# Nanobody swaps against a DUF551 protein

The target is a DUF551 domain-containing protein from Pasteurellaceae.

Target sequence: MTLMEAEKHLVERMQIKKNNNWISVKDSLPEINPIYEFFEKTGDCLLYGLEEQDDIPHQFIGYMIRGNRFYSENGECYKVTHWQRLPKPPIK

Starting nanobody: QVQLVESGGGSVQAGGSLRLSCAASGNISSIYAVGWFRQAPGKEREGVAALMVRSGLIYYADSVKGRFTVSLDNAKNTVYLQMNSLKPEDTALYYCAAALRTEGNEGSRMEDFVYWGQGTQVTVSA

Co-folded model of the target and the binder:
Amino acid sequence: MTLMEAEKHLVERMQIKKNNNWISVKDSLPEINPIYEFFEKTGDCLLYGLEEQDDIPHQFIGYMIRGNRFYSENGECYKVTHWQRLPKPPIK
Amino acid sequence: QVQLVESGGGSVQAGGSLRLSCAASGNISSIYAVGWFRQAPGKEREGVAALMVRSGLIYYADSVKGRFTVSLDNAKNTVYLQMNSLKPEDTALYYCAAALRTEGNEGSRMEDFVYWGQGTQVTVSA
């Protein structure tokens, strides 16, 4: 990794931190895990957007499947604009 | 604990249809996904179809896409596998299994399924 690439990654991480760790789906998407045998999807993420067309934007747990489509526990989401990784479990 | 009971297996000629049922009882609120698996003699057990219970996301193995349909009847706590256009290579012992909701357990791998039925035999003759 070159110095210029390292500086770009640092600036991007600083912008994400300023935005409460939200990542725009226009900028980056969560990775679909290739080790999965079923359901070509990401692991669970914290999502931001609309589960239904008439919702007020809110945060909820969900994931992305192939084709950049997002799902919550209630089915396919209407519009997801941002995501972030869920925190790891507490150490103790 | 969860109990799963499969039914609907049997013998059928190629081109025929069967509908398998998987009735769930016990602590079923903890079920995250239900899957259908099969094992033919001399082969490893493989996933056939699976359903995420709340979201409705469905998986099918390539070998059964377009021929098999998985569905859920919430009122009866029963998952169905409709098998159409059956082929001799579909002959196997079919299992219903459930994956529980846990952190990192997303019903995406066979080892995520922790409750298993006893299986129901499907035999397809030429």
């Amino acid at each position: 990794m070159t110095l210029m690439e390292a500086e770009k990654h640092l600036v991007e991480r600083m912008q994400i931190k300023k935005n409460n760790n939200w990542i725009s789906v226009k900028d980056s998407l969560p990775e679909i895990n290739p080790i999965y045998e079923f359901f070509e999807k990401t692991g669970d993420c914290l999502l931001y957007g609309l589960e239904e067309q008439d919702d007020i934007p809110h945060q909820f747990i969900g994931y992305m499947i192939r084709g950049n489509r997002f799902y919550s526990e209630n089915g396919e989401c209407y519009k997801v604009t941002h995501w972030q990784r869920l925190p790891k479990p507490p150490i103790k | 604990q969860v109990q799963l009971v499969e039914s609907g297996g049997g013998s059928v000629q190629a081109g025929g249809s069967l509908r398998l049922s998987c009735a769930a009882s016990g602590n079923i609120s903890s079920i995250y996904a239900v899957g259908w698996f099969r094992q033919a003699p001399g082969k490893e057990r493989e996933g056939v179809a699976a359903l995420m219970v709340r979201s409705g996301l469905i998986y099918y193995a390539d070998s059964v896409k377009g021929r098999f349909t998985v569905s859920l009847d919430n009122a009866k706590n029963t998952v169905y596998l409709q098998m159409n256009s059956l082929k001799p290579e579909d002959t196997a012992l079919y299992y219903c299994a459930a994956a529980l909701r846990t952190e990192g357990n997303e019903g995406s791998r066979m080892e995520d399924f922790v409750y298993w039925g006893q299986g129901t035999q499907v035999t397809v003759s030429a």

All structures and binding changes are computed rather than measured, reflecting how a structure prediction model rates each variant's interface.

## CDR2 and CDR3 at the target's aromatic residues

What does Ser108→Lys in CDR3 (numbering each chain sequentially) do to the starting nanobody?

It is expected to reduce affinity. Ser108 rests against target Tyr36 and makes backbone hydrogen bonds with target Glu37 and Phe38. The variant cannot be placed reliably, but a long, positive side chain may suit this aromatic patch poorly.

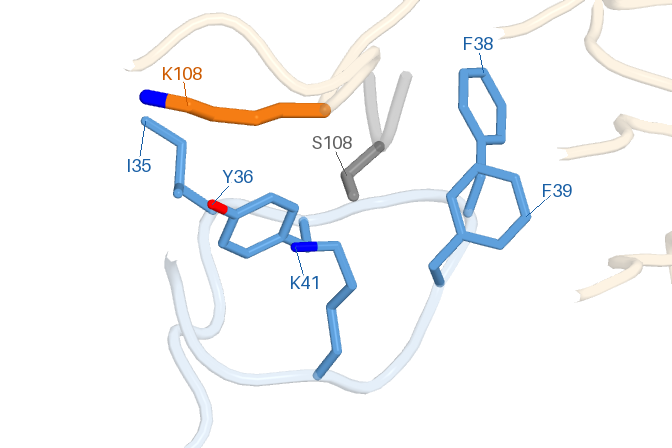
Ser108→Lys near target Tyr36, Phe38 and Phe39, with the old side chain gray, the new one orange and target residues blue. Here and below, any dashes link polar atoms that lie close in one sampled model; only those that persist from model to model count as bonds in the text.

How does Arg54→Thr + Ser108→Asp compare with the start?

This design is expected to be a much weaker binder, and its pose is uncertain. Threonine cannot reproduce Arg54's salt bridge to target Glu73, while aspartate brings charge to the aromatic patch. Either swap could be responsible.

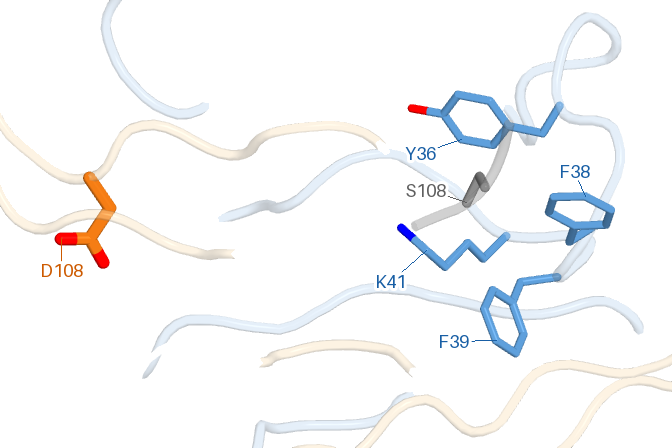
Ser108→Asp, overlaid on the earlier pose, near target Tyr36, Phe38 and Phe39.

What follows from Leu57→Phe in CDR2?

The swap is expected to reduce affinity sharply. Leu57 nestles among target Phe39, Tyr63, Ile65 and Tyr71. No dependable pose emerges with phenylalanine, whose rigid ring may not fit there despite being hydrophobic.

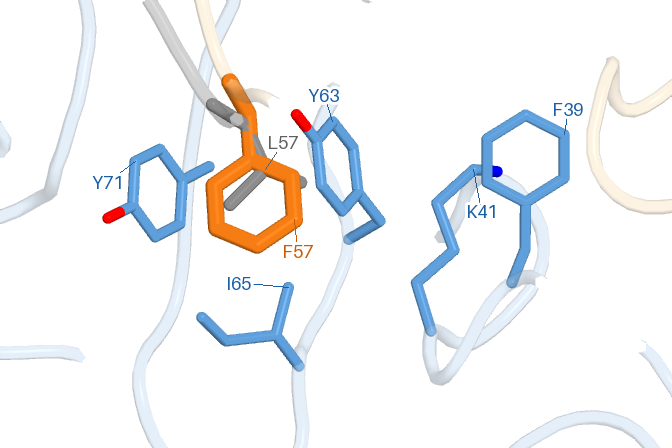
Leu57→Phe among target Phe39, Tyr63, Ile65 and Tyr71.

What about Glu106→Asp + Ser108→Trp?

The pair is expected to reduce affinity greatly, so the start remains the running best. Glu106 forms a salt bridge with target Lys41 and hydrogen bonds to target Tyr36 and the Asp44 backbone. Aspartate may fall short of these partners, or tryptophan may crowd the loop; without a reliable pose, both remain guesses.

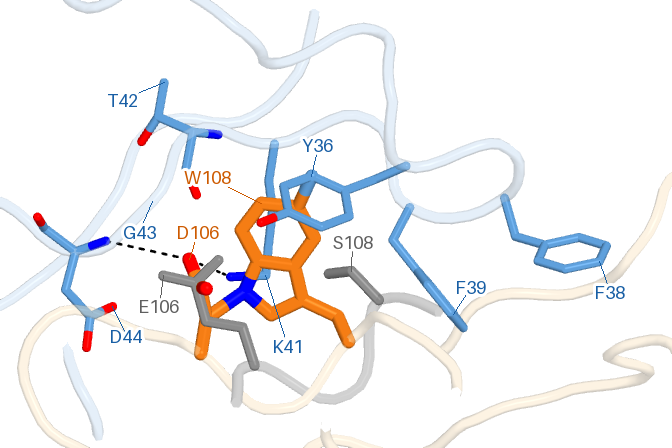
Glu106→Asp + Ser108→Trp near target Tyr36, Phe38, Lys41 and Asp44.

How does Ser55→Gly in CDR2 fare?

It is expected to enhance affinity, and this design becomes the running best. Position 55 gives up its hydrogen bond to target Tyr63 but keeps its backbone bond with target Glu73. Elsewhere, binder Tyr32 gains a hydrogen bond to target Asp44, and binder Arg109 settles against target Ile35 and Glu37. Glycine's backbone freedom may let the nanobody seat itself better.

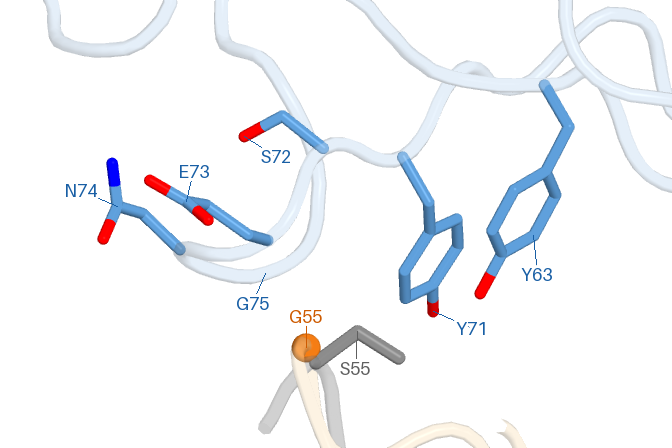
Ser55→Gly beside target Tyr63, Tyr71 and Glu73.

With Gly55 in place, what does Leu51→Ile + Ile58→Trp do?

The result is expected to be a weaker binder. Both CDR2 positions only graze target Phe39 before and after, so their own contacts offer no explanation. The newly gained contacts of binder Tyr32 and Arg109 disappear, suggesting an indirect effect.

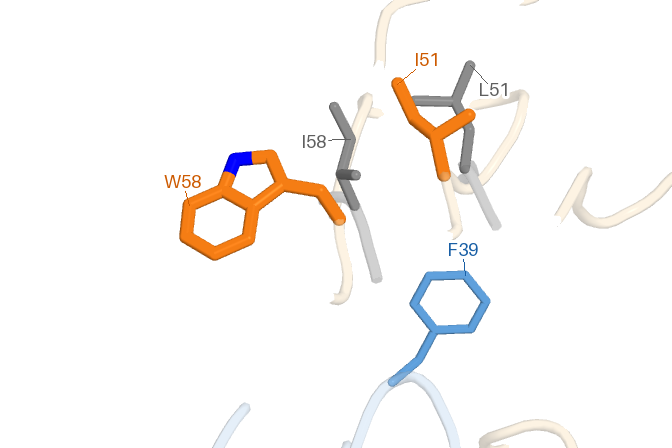
Leu51→Ile + Ile58→Trp with target Phe39.

## CDR3 along the target's Ile35–Asp44 loop

What happens with Ser108→Tyr + Arg109→Lys?

This design is expected to be a stronger binder and takes over as the running best. Tyr108 keeps the backbone bonds to target Glu37 and Phe38, and lies against target Phe38 and Phe39 instead of Tyr36. Lys109 touches target Ile35 and Tyr36, where arginine touched Ile35 and Glu37. Binder Asn105 gains hydrogen bonds to target Lys41 and Asp44. Aromatic packing is a plausible cause, though the swaps arrive together.

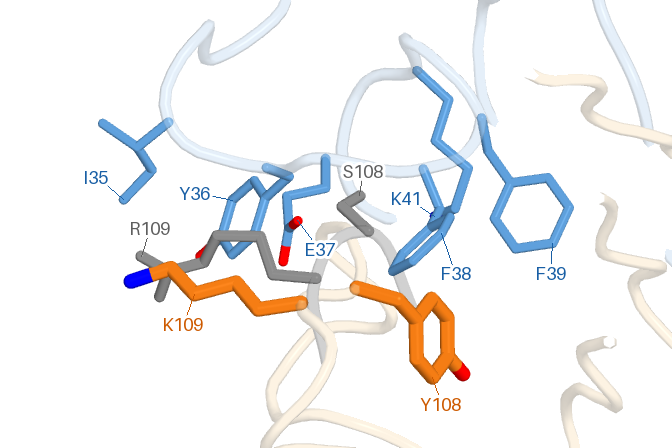
Ser108→Tyr + Arg109→Lys along target Ile35, Tyr36, Glu37, Phe38 and Phe39.

How does that running best respond to Asn105→Asp + Gly107→Met?

The swaps are expected to reduce affinity substantially. Position 105 loses its hydrogen bonds to target Lys41 and Asp44, and binder Gly104 loses its backbone bond to that same Asp44. Met107 gains packing against target Ile35 and Tyr36. Repulsion between the aspartates, or the loss of a flexible glycine, may displace CDR3.

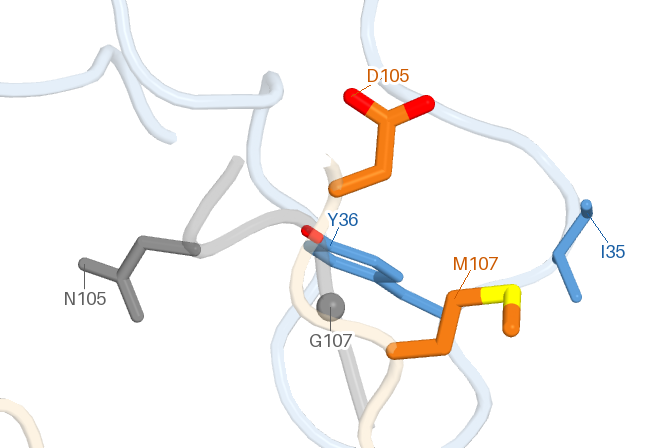
Asn105→Asp + Gly107→Met near target Ile35 and Tyr36, with the old binder overlaid on the new pose.

## Around target Phe39 and Tyr63

What is the effect of Gly55→Ser + Leu57→Lys?

The design is expected to be a far weaker binder. It has no trustworthy pose, but lysine would put a charge into the hydrophobic cluster that Leu57 occupies, where shedding water is probably costly. Undoing Gly55 may contribute too.

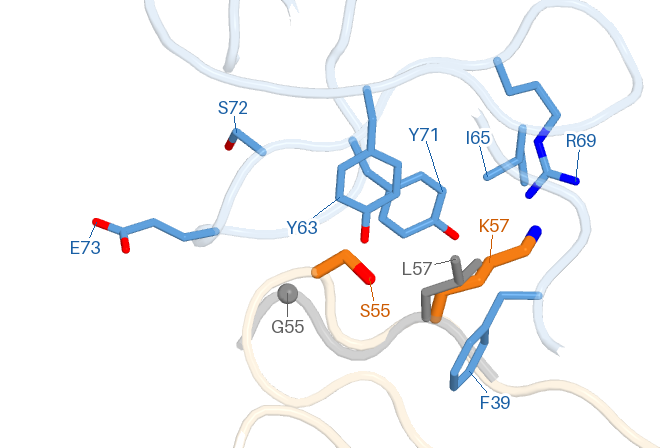
Gly55→Ser + Leu57→Lys, overlaid on the earlier pose, near target Phe39, Tyr63, Ile65 and Tyr71.

Where does Ala33→Gln in CDR1 lead?

It is expected to reduce affinity markedly. Both residues contact target Phe39, but with glutamine, binder Gly104 and Asn105 lose their hydrogen bonds to the target loop. The larger, polar side chain may nudge CDR3 out of position.

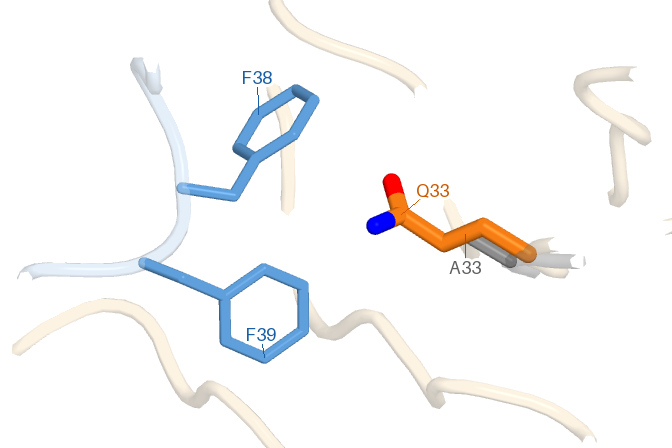
Ala33→Gln beside target Phe38 and Phe39.

What comes of Gly55→Ser + Tyr108→Ser?

This design is expected to be a much weaker binder than the running best. The serines regain their contacts with target Tyr63 and Tyr36, but Tyr108's packing against target Phe38 and Phe39 goes, as do binder Asn105's hydrogen bonds. Only Lys109 still differs from the start, so it cannot sustain the earlier gains alone.

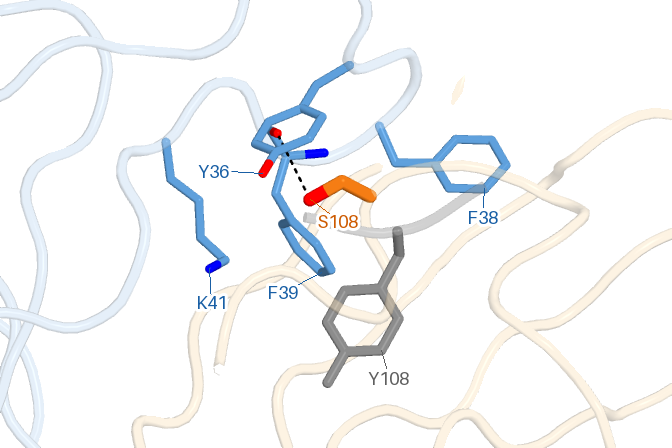
Tyr108→Ser near target Tyr36, Phe38 and Phe39.

How does Met52→Arg in CDR2 turn out?

It is expected to reduce affinity greatly. Arginine keeps methionine's contacts with target Phe39 and Lys41 and adds a hydrogen bond to target Tyr63. However, it places a positive charge beside that lysine, and the repulsion probably outweighs the extra bond.

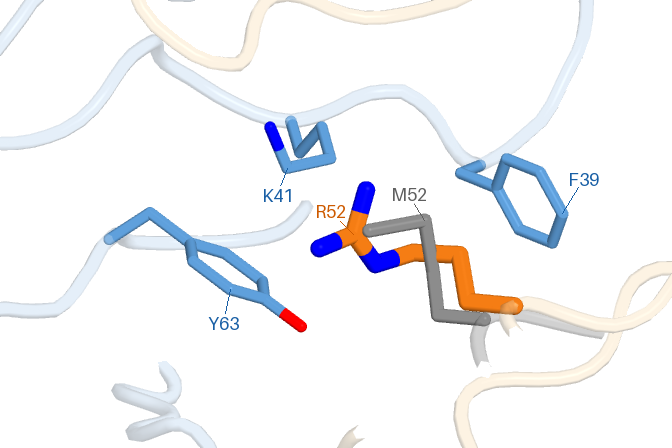
Met52→Arg beside target Phe39, Lys41 and Tyr63.

And Leu57→Asp?

The variant is expected to be a far weaker binder, and its placement is unresolved. A short, charged side chain is unlikely to replace leucine's hydrophobic contacts with target Phe39, Tyr63, Ile65 and Tyr71. Together with the phenylalanine and lysine designs, this suggests that both shape and nonpolar character matter here.

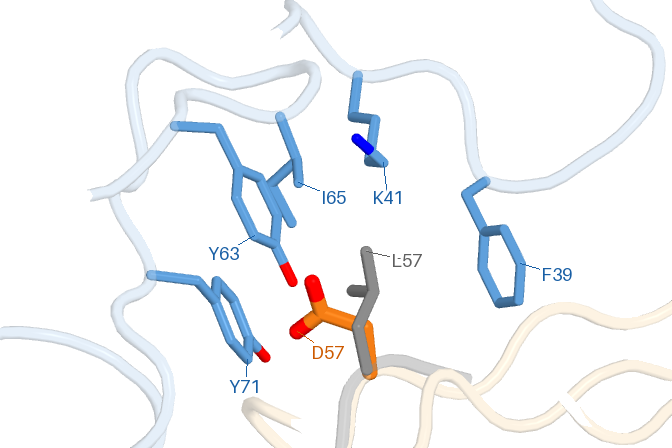
Leu57→Asp, overlaid on the earlier pose, among target Phe39, Tyr63, Ile65 and Tyr71.

What does Gly55→Leu change?

It is expected to reduce affinity steeply. Leucine reaches target Tyr63, but the backbone bond to target Glu73 is lost. Binder Arg54 and Leu57 also stop packing against target Glu73 and Tyr71, respectively. Since glycine also outperforms serine, this turn seems to fit best without a side chain.

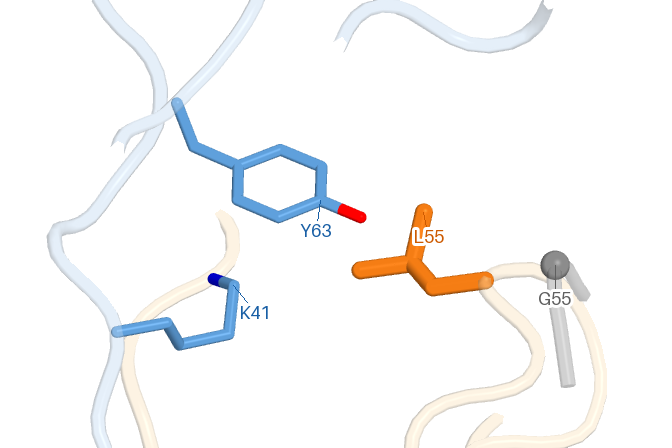
Gly55→Leu near target Lys41 and Tyr63, with the old binder overlaid on the new pose.

## Around target Glu37, Phe38 and Lys41

How does Met52→Val + Lys109→Arg fare?

The pair is expected to enhance affinity, giving a new running best. Valine stays against target Phe39 but leaves target Lys41, which now packs and hydrogen bonds with binder Tyr32. Arg109 keeps target Tyr36 and trades Ile35 for Glu37. Some contacts go, including binder Arg101's salt bridge to target Asp44 and binder Tyr108's packing against target Phe38. The smaller valine may make room for Tyr32, but neither swap is tested alone.

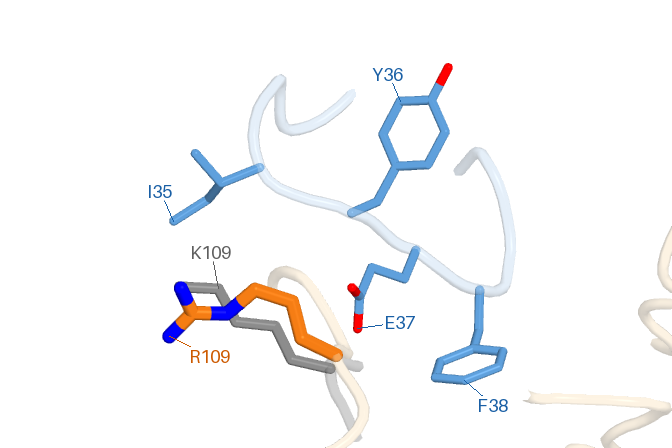
Lys109→Arg near target Ile35, Tyr36 and Glu37.

What results from Tyr59→Pro + Phe113→Gly?

This design is expected to be a much weaker binder and is not kept. Tyr59 in CDR2 covers target Phe38 and Phe39, and Phe113 in CDR3 also meets target Phe38. No convincing pose remains. Removing both rings probably strips away hydrophobic packing, and proline may also distort the backbone.

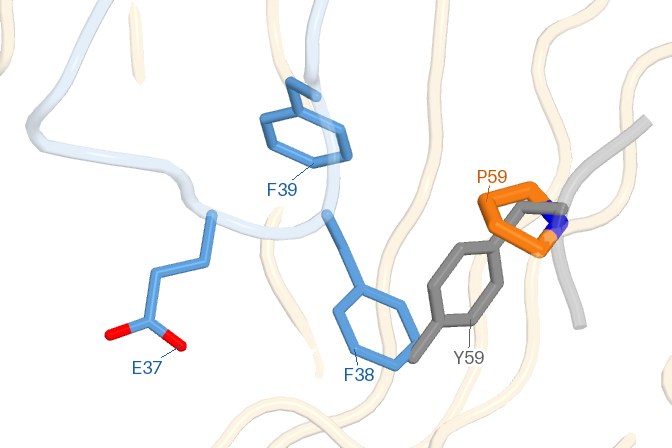
Tyr59→Pro beside target Glu37, Phe38 and Phe39.

## The whole interface

The best design overall carries Met52→Val + Ser55→Gly + Ser108→Tyr, with position 109 back at arginine. It is expected to be a much stronger binder than the start.

Final nanobody: QVQLVESGGGSVQAGGSLRLSCAASGNISSIYAVGWFRQAPGKEREGVAALVVRGGLIYYADSVKGRFTVSLDNAKNTVYLQMNSLKPEDTALYYCAAALRTEGNEGYRMEDFVYWGQGTQVTVSA

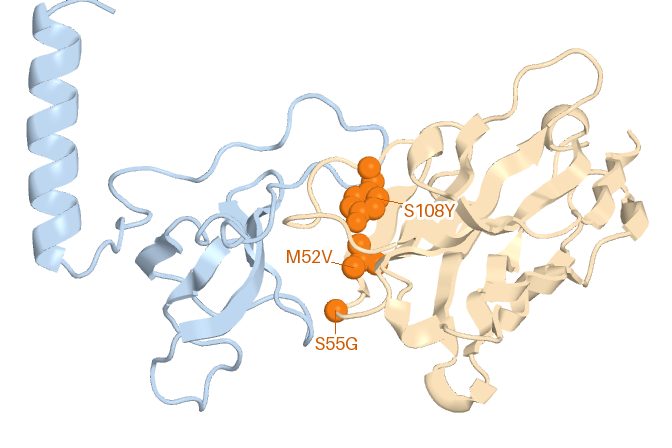
The final complex, with the target pale blue, the binder pale orange and side chains that differ from the start as orange spheres.

The predictions favor a hydrophobic cradle for target Phe38 and Phe39. Binder Phe37, Tyr59 and Phe113 meet the first ring, while binder Ala33, Ala50, Val52, Leu57, Tyr59 and Tyr108 surround the second. Among the residues tried, the preferences are a small alanine at 33, a nonpolar side chain at 52, leucine at 57 and tyrosine at 108.

Polar contacts frame this core. Binder Arg54 and the Gly55 backbone hold target Glu73, and binder Gly104, Asn105, Tyr108 and Met110 use their backbones to hydrogen bond along the target loop from Glu37 to Asp44.

The predictions argue against charge or an aromatic ring at binder position 57, bulk at 33 or 55, arginine at 52 and lysine at 108. Less certainly, because the evidence comes from paired swaps, they also favor keeping the binder's Asn105, Gly107 and the rings at 59 and 113.